# Shaping a minibinder against an OmpA-like domain

A lone tryptophan, on a strand near the end of the chain, stands out among the arginines and leucines of this site. The target is an OmpA-like domain-containing protein from the FCB group of bacteria, and the binder is a 64-residue miniprotein. Every structure and outcome here is computed, with no affinity measurement behind it.

Target: MMRRWGLVCLMSIAAIPVSAQFAPPRVVGVINQPNSGDRSQAMLDDRRYLIDRGVETSIFRGDILNVYRERRLSRRMPEPLRLFIGTMTITDSQRGSSVGVFTPHEPMMSQAVIKLKTALKNDLVVPRLILDSGVLFDAGQFALNPRAQAEFAKVAEFVQMFSPAKLVIEGHTDSDGEDMSNLRLSEQRAGEIRKYLINNYVFISAGMIEARGFGESRPLVPNDSRENKALNRRIEVIIWE

Starting binder: SRKERYFGEFKQFIREAAETNGLSVAKVLEYSREAIDAGNEFFADVLGDDDDPIDPDELLASAA

Computed backbone of the complex, before any changes:
């Protein structure tokens, strides 16, 4: 049974389009080809990738974005899987495009089926907001620090910019401590943030936001200094859809 | 051992794919069944491996 009054309401508000038209940024090509066809790993490390989105999606010079490759393992899958293959460090950004340098995620990119450790055309380059875990939580704790409220205002603004259908909150640690303890802590931290966002922002519903922990398995930078470890202790708010 | 290493890397792939996409390991493994069967055929037919094929259901039980 159709609810005809709903159609009349839509006609009455016809001037307001639905803004959920987020399409994740994608790699469209390489803009600096190696001279003389040199295919060495060093030449692959210097490649610059053109991305089909820029400042209009909060992609700015110096940003480090997640890169995913879509892969459909079976025709029965309703959507392809996103394989985390590395990060893109943005060197230039403007309206409508950006340029980045790719850093491979070695656990995924070292598998035998991967011929080259590069980004490819149509790989996803996904916007994210990075929050310092040291501001949000006390060491080793997953209860939110009262000071975290200011950071969540930034999250709310970021989410509203994209009007996403799906968000992912990822927890990450540095390499100090035991792997399984870091995994559990990161999962708990992401979960607390998910709960907070749902409870405090009406435009964030339980159905649109997921929380995941990765422990120390996905460092943003090498765990080789105190400063780098602090960068790895983070929460990522990812615009998924 | 080459077969064991190959399927060991496959377990790691399934775990990472499941985590990244918010799916259970069992679900990703289910989608991967064709790839597992192809791997078993490769070891038997191309590499001459006489060992028992890897059972997708046993791999599912061990991948948790």
């Amino acid at each position: 049974m159709m609810r005809r009054w709903g159609l009349v309401c839509l006609m009455s508000i016809a001037a307001i389009p639905v803004s959920a038209q987020f399409a994740p940024p994608r790699v469209v090509g390489v803009i600096n080809q190696p001279n003389s066809g040199d295919r060495s790993q060093a030449m692959l490390d210097d490649r610059r990738y053109l991305i089909d989105r820029g400042v209009e999606t909060s992609i700015f010079r110096g940003d480090i974005l997640n890169v995913y490759r879509e892969r459909r393992l079976s025709r029965r899958m309703p959507e392809p899987l996103r394989l985390f293959i590395g990060t893109m460090t943005i060197t230039d950004s403007q309206r409508g495009s950006s340029v980045g340098v790719f850093t491979p995620h070695e656990p995924m990119m070292s598998q035998a089926v991967i011929k080259l450790k590069t980004a490819l055309k149509n790989d996803l380059v996904v916007p994210r907001l990075i929050l310092d875990s040291g501001v949000l939580f006390d060491a080793g704790q997953f209860a939110l620090n009262p000071r975290a409220q200011a950071e969540f205002a930034k999250v709310a603004e970021f989410v509203q910019m994209f009007s996403p259908a799906k968000l992912v909150i990822e927890g990450h640690t540095d390499s100090d401590g035991e792997d399984m303890s870091n995994l559990r802590l990161s999962e708990q931290r992401a979960g607390e943030i998910r709960k907070y966002l749902i409870n405090n922002y009406v435009f964030i519903s339980a159905g649109m936001i997921e929380a995941r922990g990765f422990g120390e398995s996905r460092p943003l930078v090498p765990n080789d200094s105190r400063e780098n470890k602090a960068l790895n202790r983070r929460i990522e708010v990812i615009i998924w859809e | 051992s080459r077969k064991e290493r190959y399927f060991g890397e496959f377990k790691q792939f399934i775990r990472e794919a499941a985590e990244t996409n918010g799916l259970s390991v069992a679900k990703v493994l289910e989608y991967s069944r064709e790839a597992i069967d192809a791997g078993n055929e490769f070891f038997a037919d191309v590499l001459g491996d006489d060992d028992d094929p890897i059972d997708p259901d046993e791999l599912l039980a061990s991948a948790a």

Each variant is compared with the reference, the best design so far. Initially that is the starting binder, which cannot be placed reliably on the target.

## The binder's first helix

What does p.Asn21Asp, at a residue with no dependable contacts yet, do to the strength of the complex? It is predicted to weaken it. The variant also lacks a credible pose, so contacts offer no explanation.

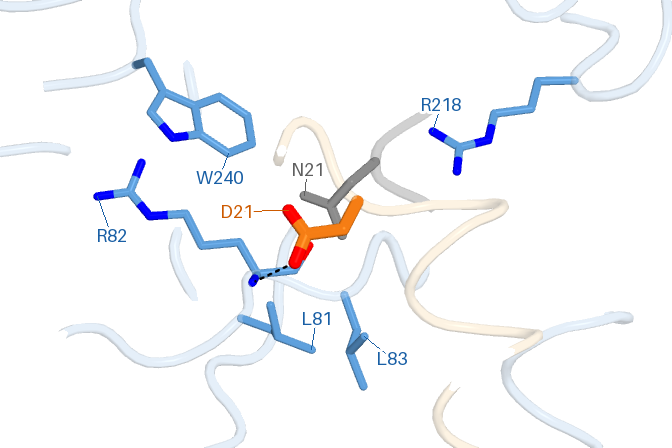
Superposed view of p.Asn21Asp near target Leu81, Arg82 and Trp240, with the old side chain gray, the new orange and the target blue. Throughout, dashed lines are the polar contacts of just the one model drawn; the text goes by what most predictions agree on, which may be fewer bonds.

In which direction does p.Glu19Arg, at another residue without known partners, push binding? Upward, in the prediction, and this becomes the reference. A defined pose emerges, with Arg19 against target Phe214. Arginine's long stem and flat, charged tip suit an aromatic ring, which may help settle the binder.

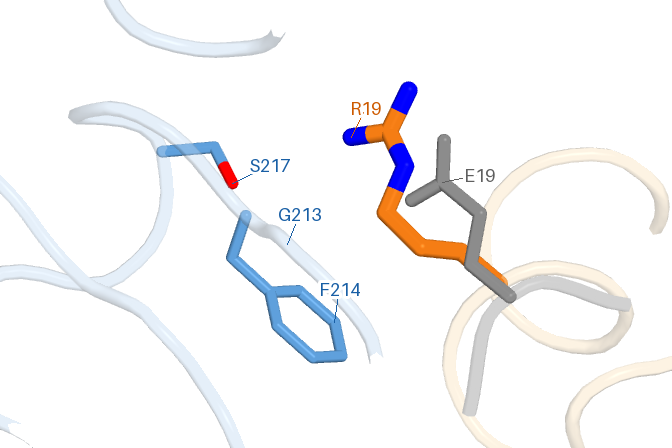
Close-up of p.Glu19Arg with target Gly213, Phe214 and Ser217.

Binder Phe13 rests on target Leu73, Leu83 and Met108. Does p.Phe13Lys retain, exceed or fall short of the reference's binding? It is predicted to fall far short, and the pose becomes uncertain. Burying a charge among these greasy side chains is probably too costly.

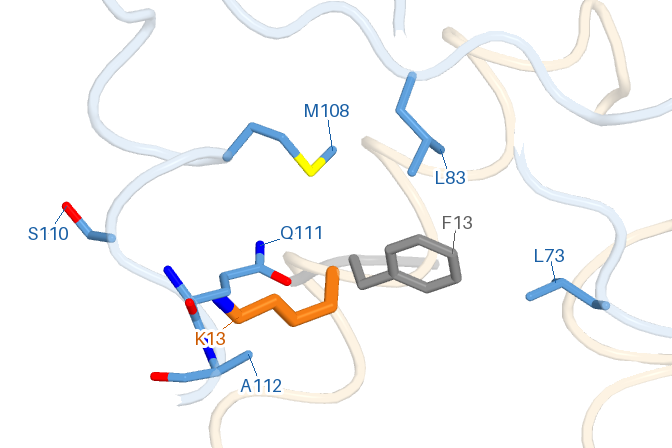
Superposed view of p.Phe13Lys near target Leu73, Leu83 and Met108.

Binder Gly8 has no lasting target contact, while Glu16 lies against target Met108 and forms a salt bridge with Arg218. What do p.Gly8Ala and p.Glu16Asp together do to the complex? They strengthen it in the model, and both are carried forward. Ala8 stays clear of the target and Asp16 keeps both partners, although hydrogen bonds from binder Glu9 to target Ala112 and binder Asn21 to target Arg212 disappear. Alanine may steady the helix, but neither substitution can be credited alone.

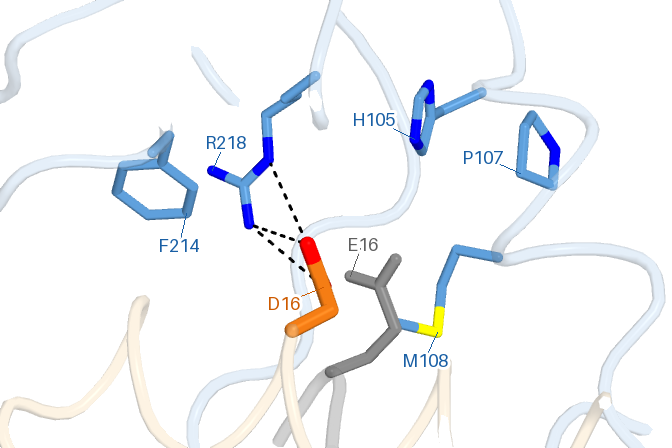
Close-up of p.Glu16Asp with target Met108 and Arg218.

Binder Asn21 now nestles against target Leu81 and Arg82, hydrogen-bonding to the latter's backbone. Which way does p.Asn21Trp push binding? Sharply downward, by prediction, leaving no reliable pose. A bulky indole probably cannot reproduce the small amide's fit against this strand.

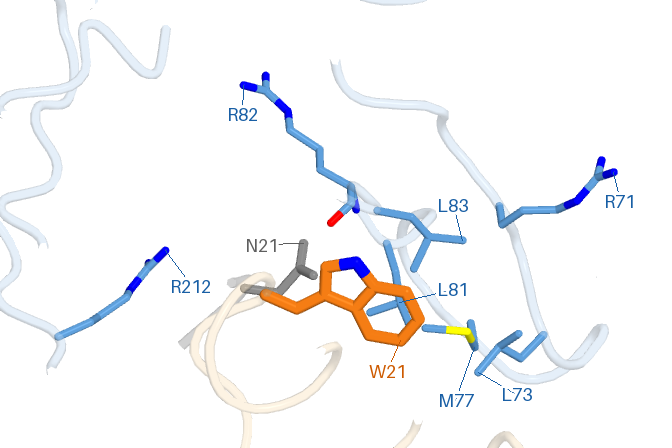
Superposed view of p.Asn21Trp near target Leu81, Arg82 and Leu83.

## The binder's ends and the target's strands

Neither Arg5 nor Ala64 of the binder touches the target consistently. Does a variant with p.Arg5Ala and p.Ala64Arg match, beat or trail the reference? Its predicted binding is about the same, so the reference stands. Both new residues also remain outside the interface.

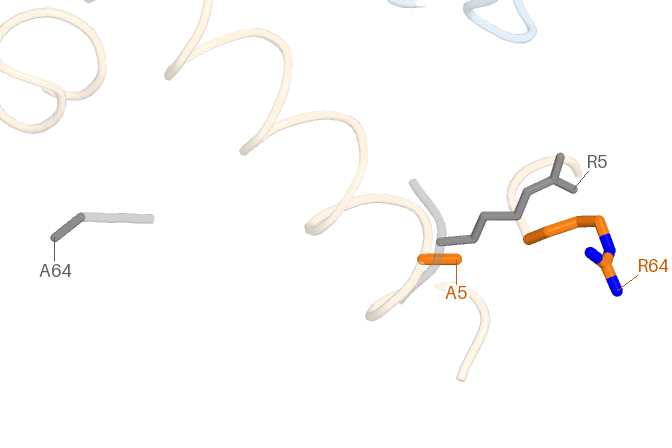
Close-up of p.Arg5Ala and p.Ala64Arg, with no target residue near enough to draw.

What does p.Asn21Leu do to the complex, given the asparagine's hold on target Leu81 and Arg82? It greatly weakens the modelled binding, and the pose is again doubtful. Leucine is much nearer asparagine in size but cannot hydrogen-bond through its side chain, suggesting that the amide matters beyond its compactness.

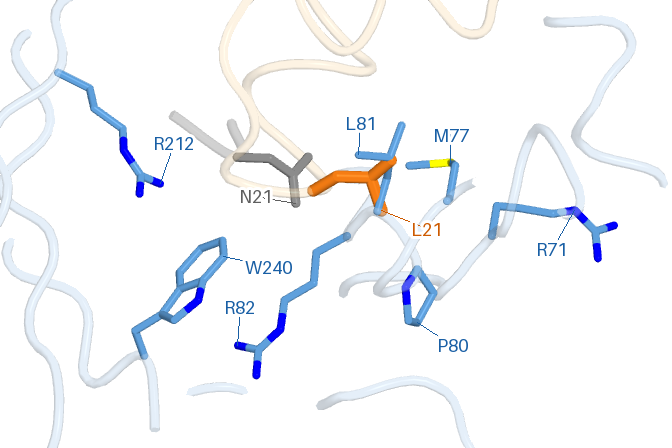
Superposed view of p.Asn21Leu near target Leu81 and Arg82.

Binder Phe10 grazes target Gln111, and binder Leu23 grazes target Leu81. Where do p.Phe10Arg and p.Leu23Ile send binding? Nowhere notable, in the prediction, and neither is kept. Arg10 makes no persistent contact, while Ile23 still brushes Leu81. Such glancing contacts apparently contribute little.

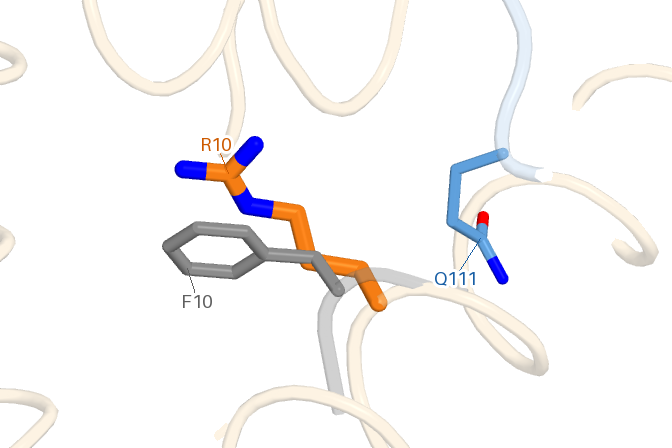
Close-up of p.Phe10Arg with target Gln111.

Binder Tyr31, in the second helix, leans on target Ser74 and Met77, while Asn21 holds target Leu81 and Arg82. Does combining p.Asn21Trp with p.Tyr31Val retain, exceed or fall short of the reference's binding? It falls far short in the calculation, with no trustworthy pose. Tryptophan alone already did this, so the valine's own effect remains unknown.

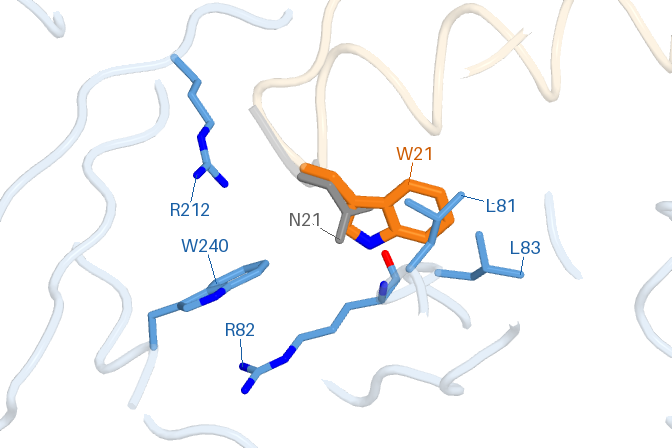
Superposed view of p.Asn21Trp near target Leu81, Arg82 and Arg212.

## The binder's loops and the rim of the site

Binder Asn40, in the loop before the third helix, has no regular partner on the target. What does p.Asn40Asp do to the complex? It is predicted to strengthen it greatly, giving a new reference. Asp40 only skims target Arg72, but other contacts shift. Target Leu73 now meets binder Tyr31 and loses Phe13, and binder Glu34 hydrogen-bonds to target Ser74. Less favorably, binder Lys27 approaches the like charge of target Arg76. Added negative charge may draw the binder toward this arginine-rich stretch, though so light a touch hardly explains the size of the gain.

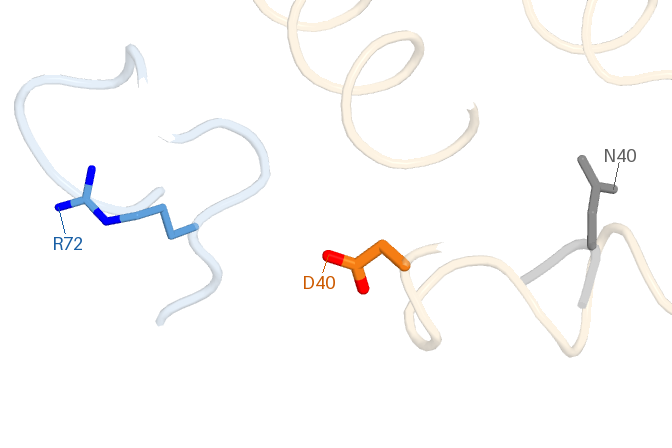
Superposed view of p.Asn40Asp with target Arg72.

Binder Arg15, like Ala64, makes no sustained target contact. In which direction do p.Arg15Glu and p.Ala64Arg push binding? The prediction stays put, and so does the reference. Neither new side chain engages the target, and a salt bridge that appears between binder Asp40 and target Arg71 brings no evident net benefit.

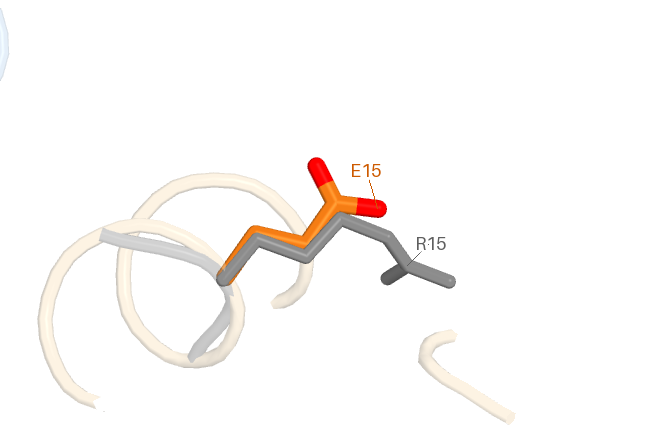
Close-up of p.Arg15Glu, with no target residue near enough to draw.

Binder Gly22 lies at the edge of target Arg212, and binder Glu41 just reaches target Lys115. Do p.Gly22Val and p.Glu41Tyr together match, beat or trail the reference? They trail it in predicted binding. Val22 meets target Val168, Glu210 and Arg212, and Tyr41 hydrogen-bonds to target Arg71. However, binder Phe13 loses target Val113, and binder Thr20 loses its backbone hydrogen bond to Arg212. Valine may strain a turn that suits glycine, but the two substitutions cannot be separated.

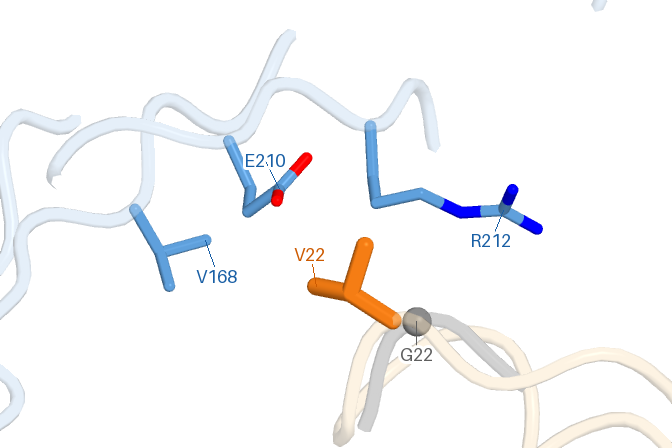
Close-up of p.Gly22Val with target Val168, Glu210 and Arg212.

## Around the target's Gln111 to Val113 loop

Binder Val46 sits against target Ala112. What does p.Val46Leu do to the strength of the complex? Nothing notable is predicted, and valine stays. Leu46 contacts target Val113 instead, apparently trading one small hydrophobic contact for another.

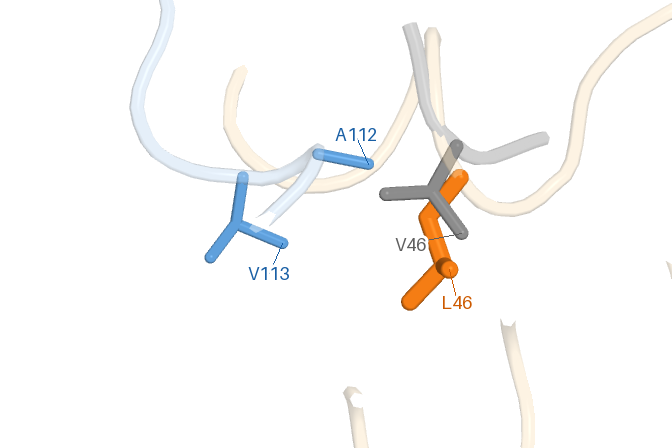
Close-up of p.Val46Leu with target Ala112 and Val113.

Binder Phe42 packs against target Arg71, Leu73, Leu83 and Val113, and Phe43 shares Leu73 and Val113. Which way do p.Phe42His and p.Phe43Tyr move binding? Steeply downward, according to the model. His42 shifts to target Ala112 and hydrogen-bonds to the backbone of Ser110, while Tyr43 loses steady contact. Binder Tyr6 and Tyr31 lose target Ala112 and Leu73 respectively, although binder Phe13 gains target Gln111 and Arg19 gains target Leu183. The more polar rings probably suit the hydrophobic patch poorly, but their individual shares are unknown.

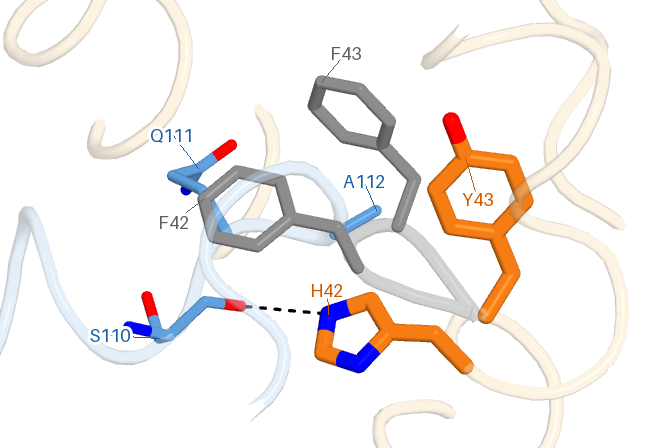
Superposed view of p.Phe42His and p.Phe43Tyr with target Ser110, Gln111 and Ala112.

Binder Gln12 lightly touches target Pro107 and Gln111. Does p.Gln12Ser retain, exceed or fall short of the reference's binding? It roughly retains it in the prediction and is not adopted. Ser12 brushes only Gln111, consistent with a peripheral position.

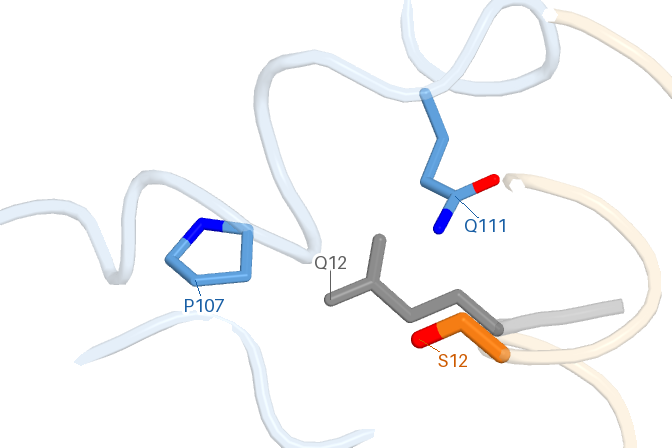
Close-up of p.Gln12Ser with target Pro107 and Gln111.

## What the target wants

The best design carries p.Gly8Ala, p.Glu16Asp, p.Glu19Arg and p.Asn40Asp. Its predicted binding is far better than the starting binder's, and its interface is modelled with confidence.

Final binder: SRKERYFAEFKQFIRDAARTNGLSVAKVLEYSREAIDAGDEFFADVLGDDDDPIDPDELLASAA

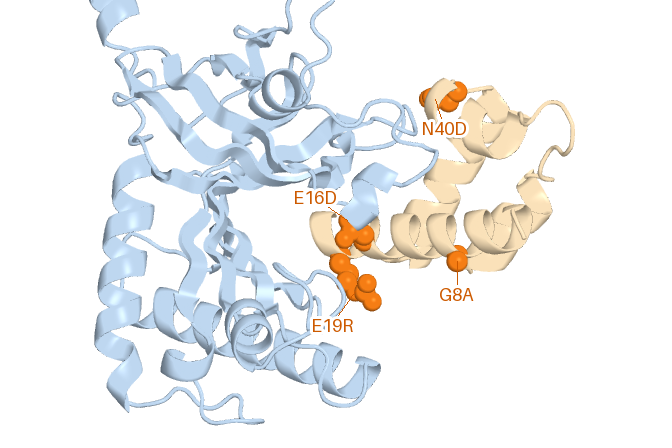
The final complex, with the target pale blue, the binder pale orange and side chains that differ from the start as orange spheres.

The predictions favor a hydrophobic center, with phenylalanines at binder positions 13, 42 and 43 covering target Leu73, Leu83, Met108 and Val113. They also favor asparagine at binder position 21, bonded to the backbone of target Arg82, and arginine at 19, against target Phe214.

Around this center, acidic residues complement the target's arginines. Binder Asp40 lies near target Arg72, Asp16 pairs with target Arg218, and Glu30 and Glu34 pair with target Arg76. Binder Tyr31 and Thr20 add contacts, though neither was tested alone.

The predictions argue against lysine at binder position 13, paired polar rings at 42 and 43, and aspartate, leucine or tryptophan at 21. Enlarging Gly22 and Glu41 together also lowers computed binding despite adding contacts, while the substitutions tried at binder positions 5, 10, 12, 15, 23, 46 and 64 make little predicted difference.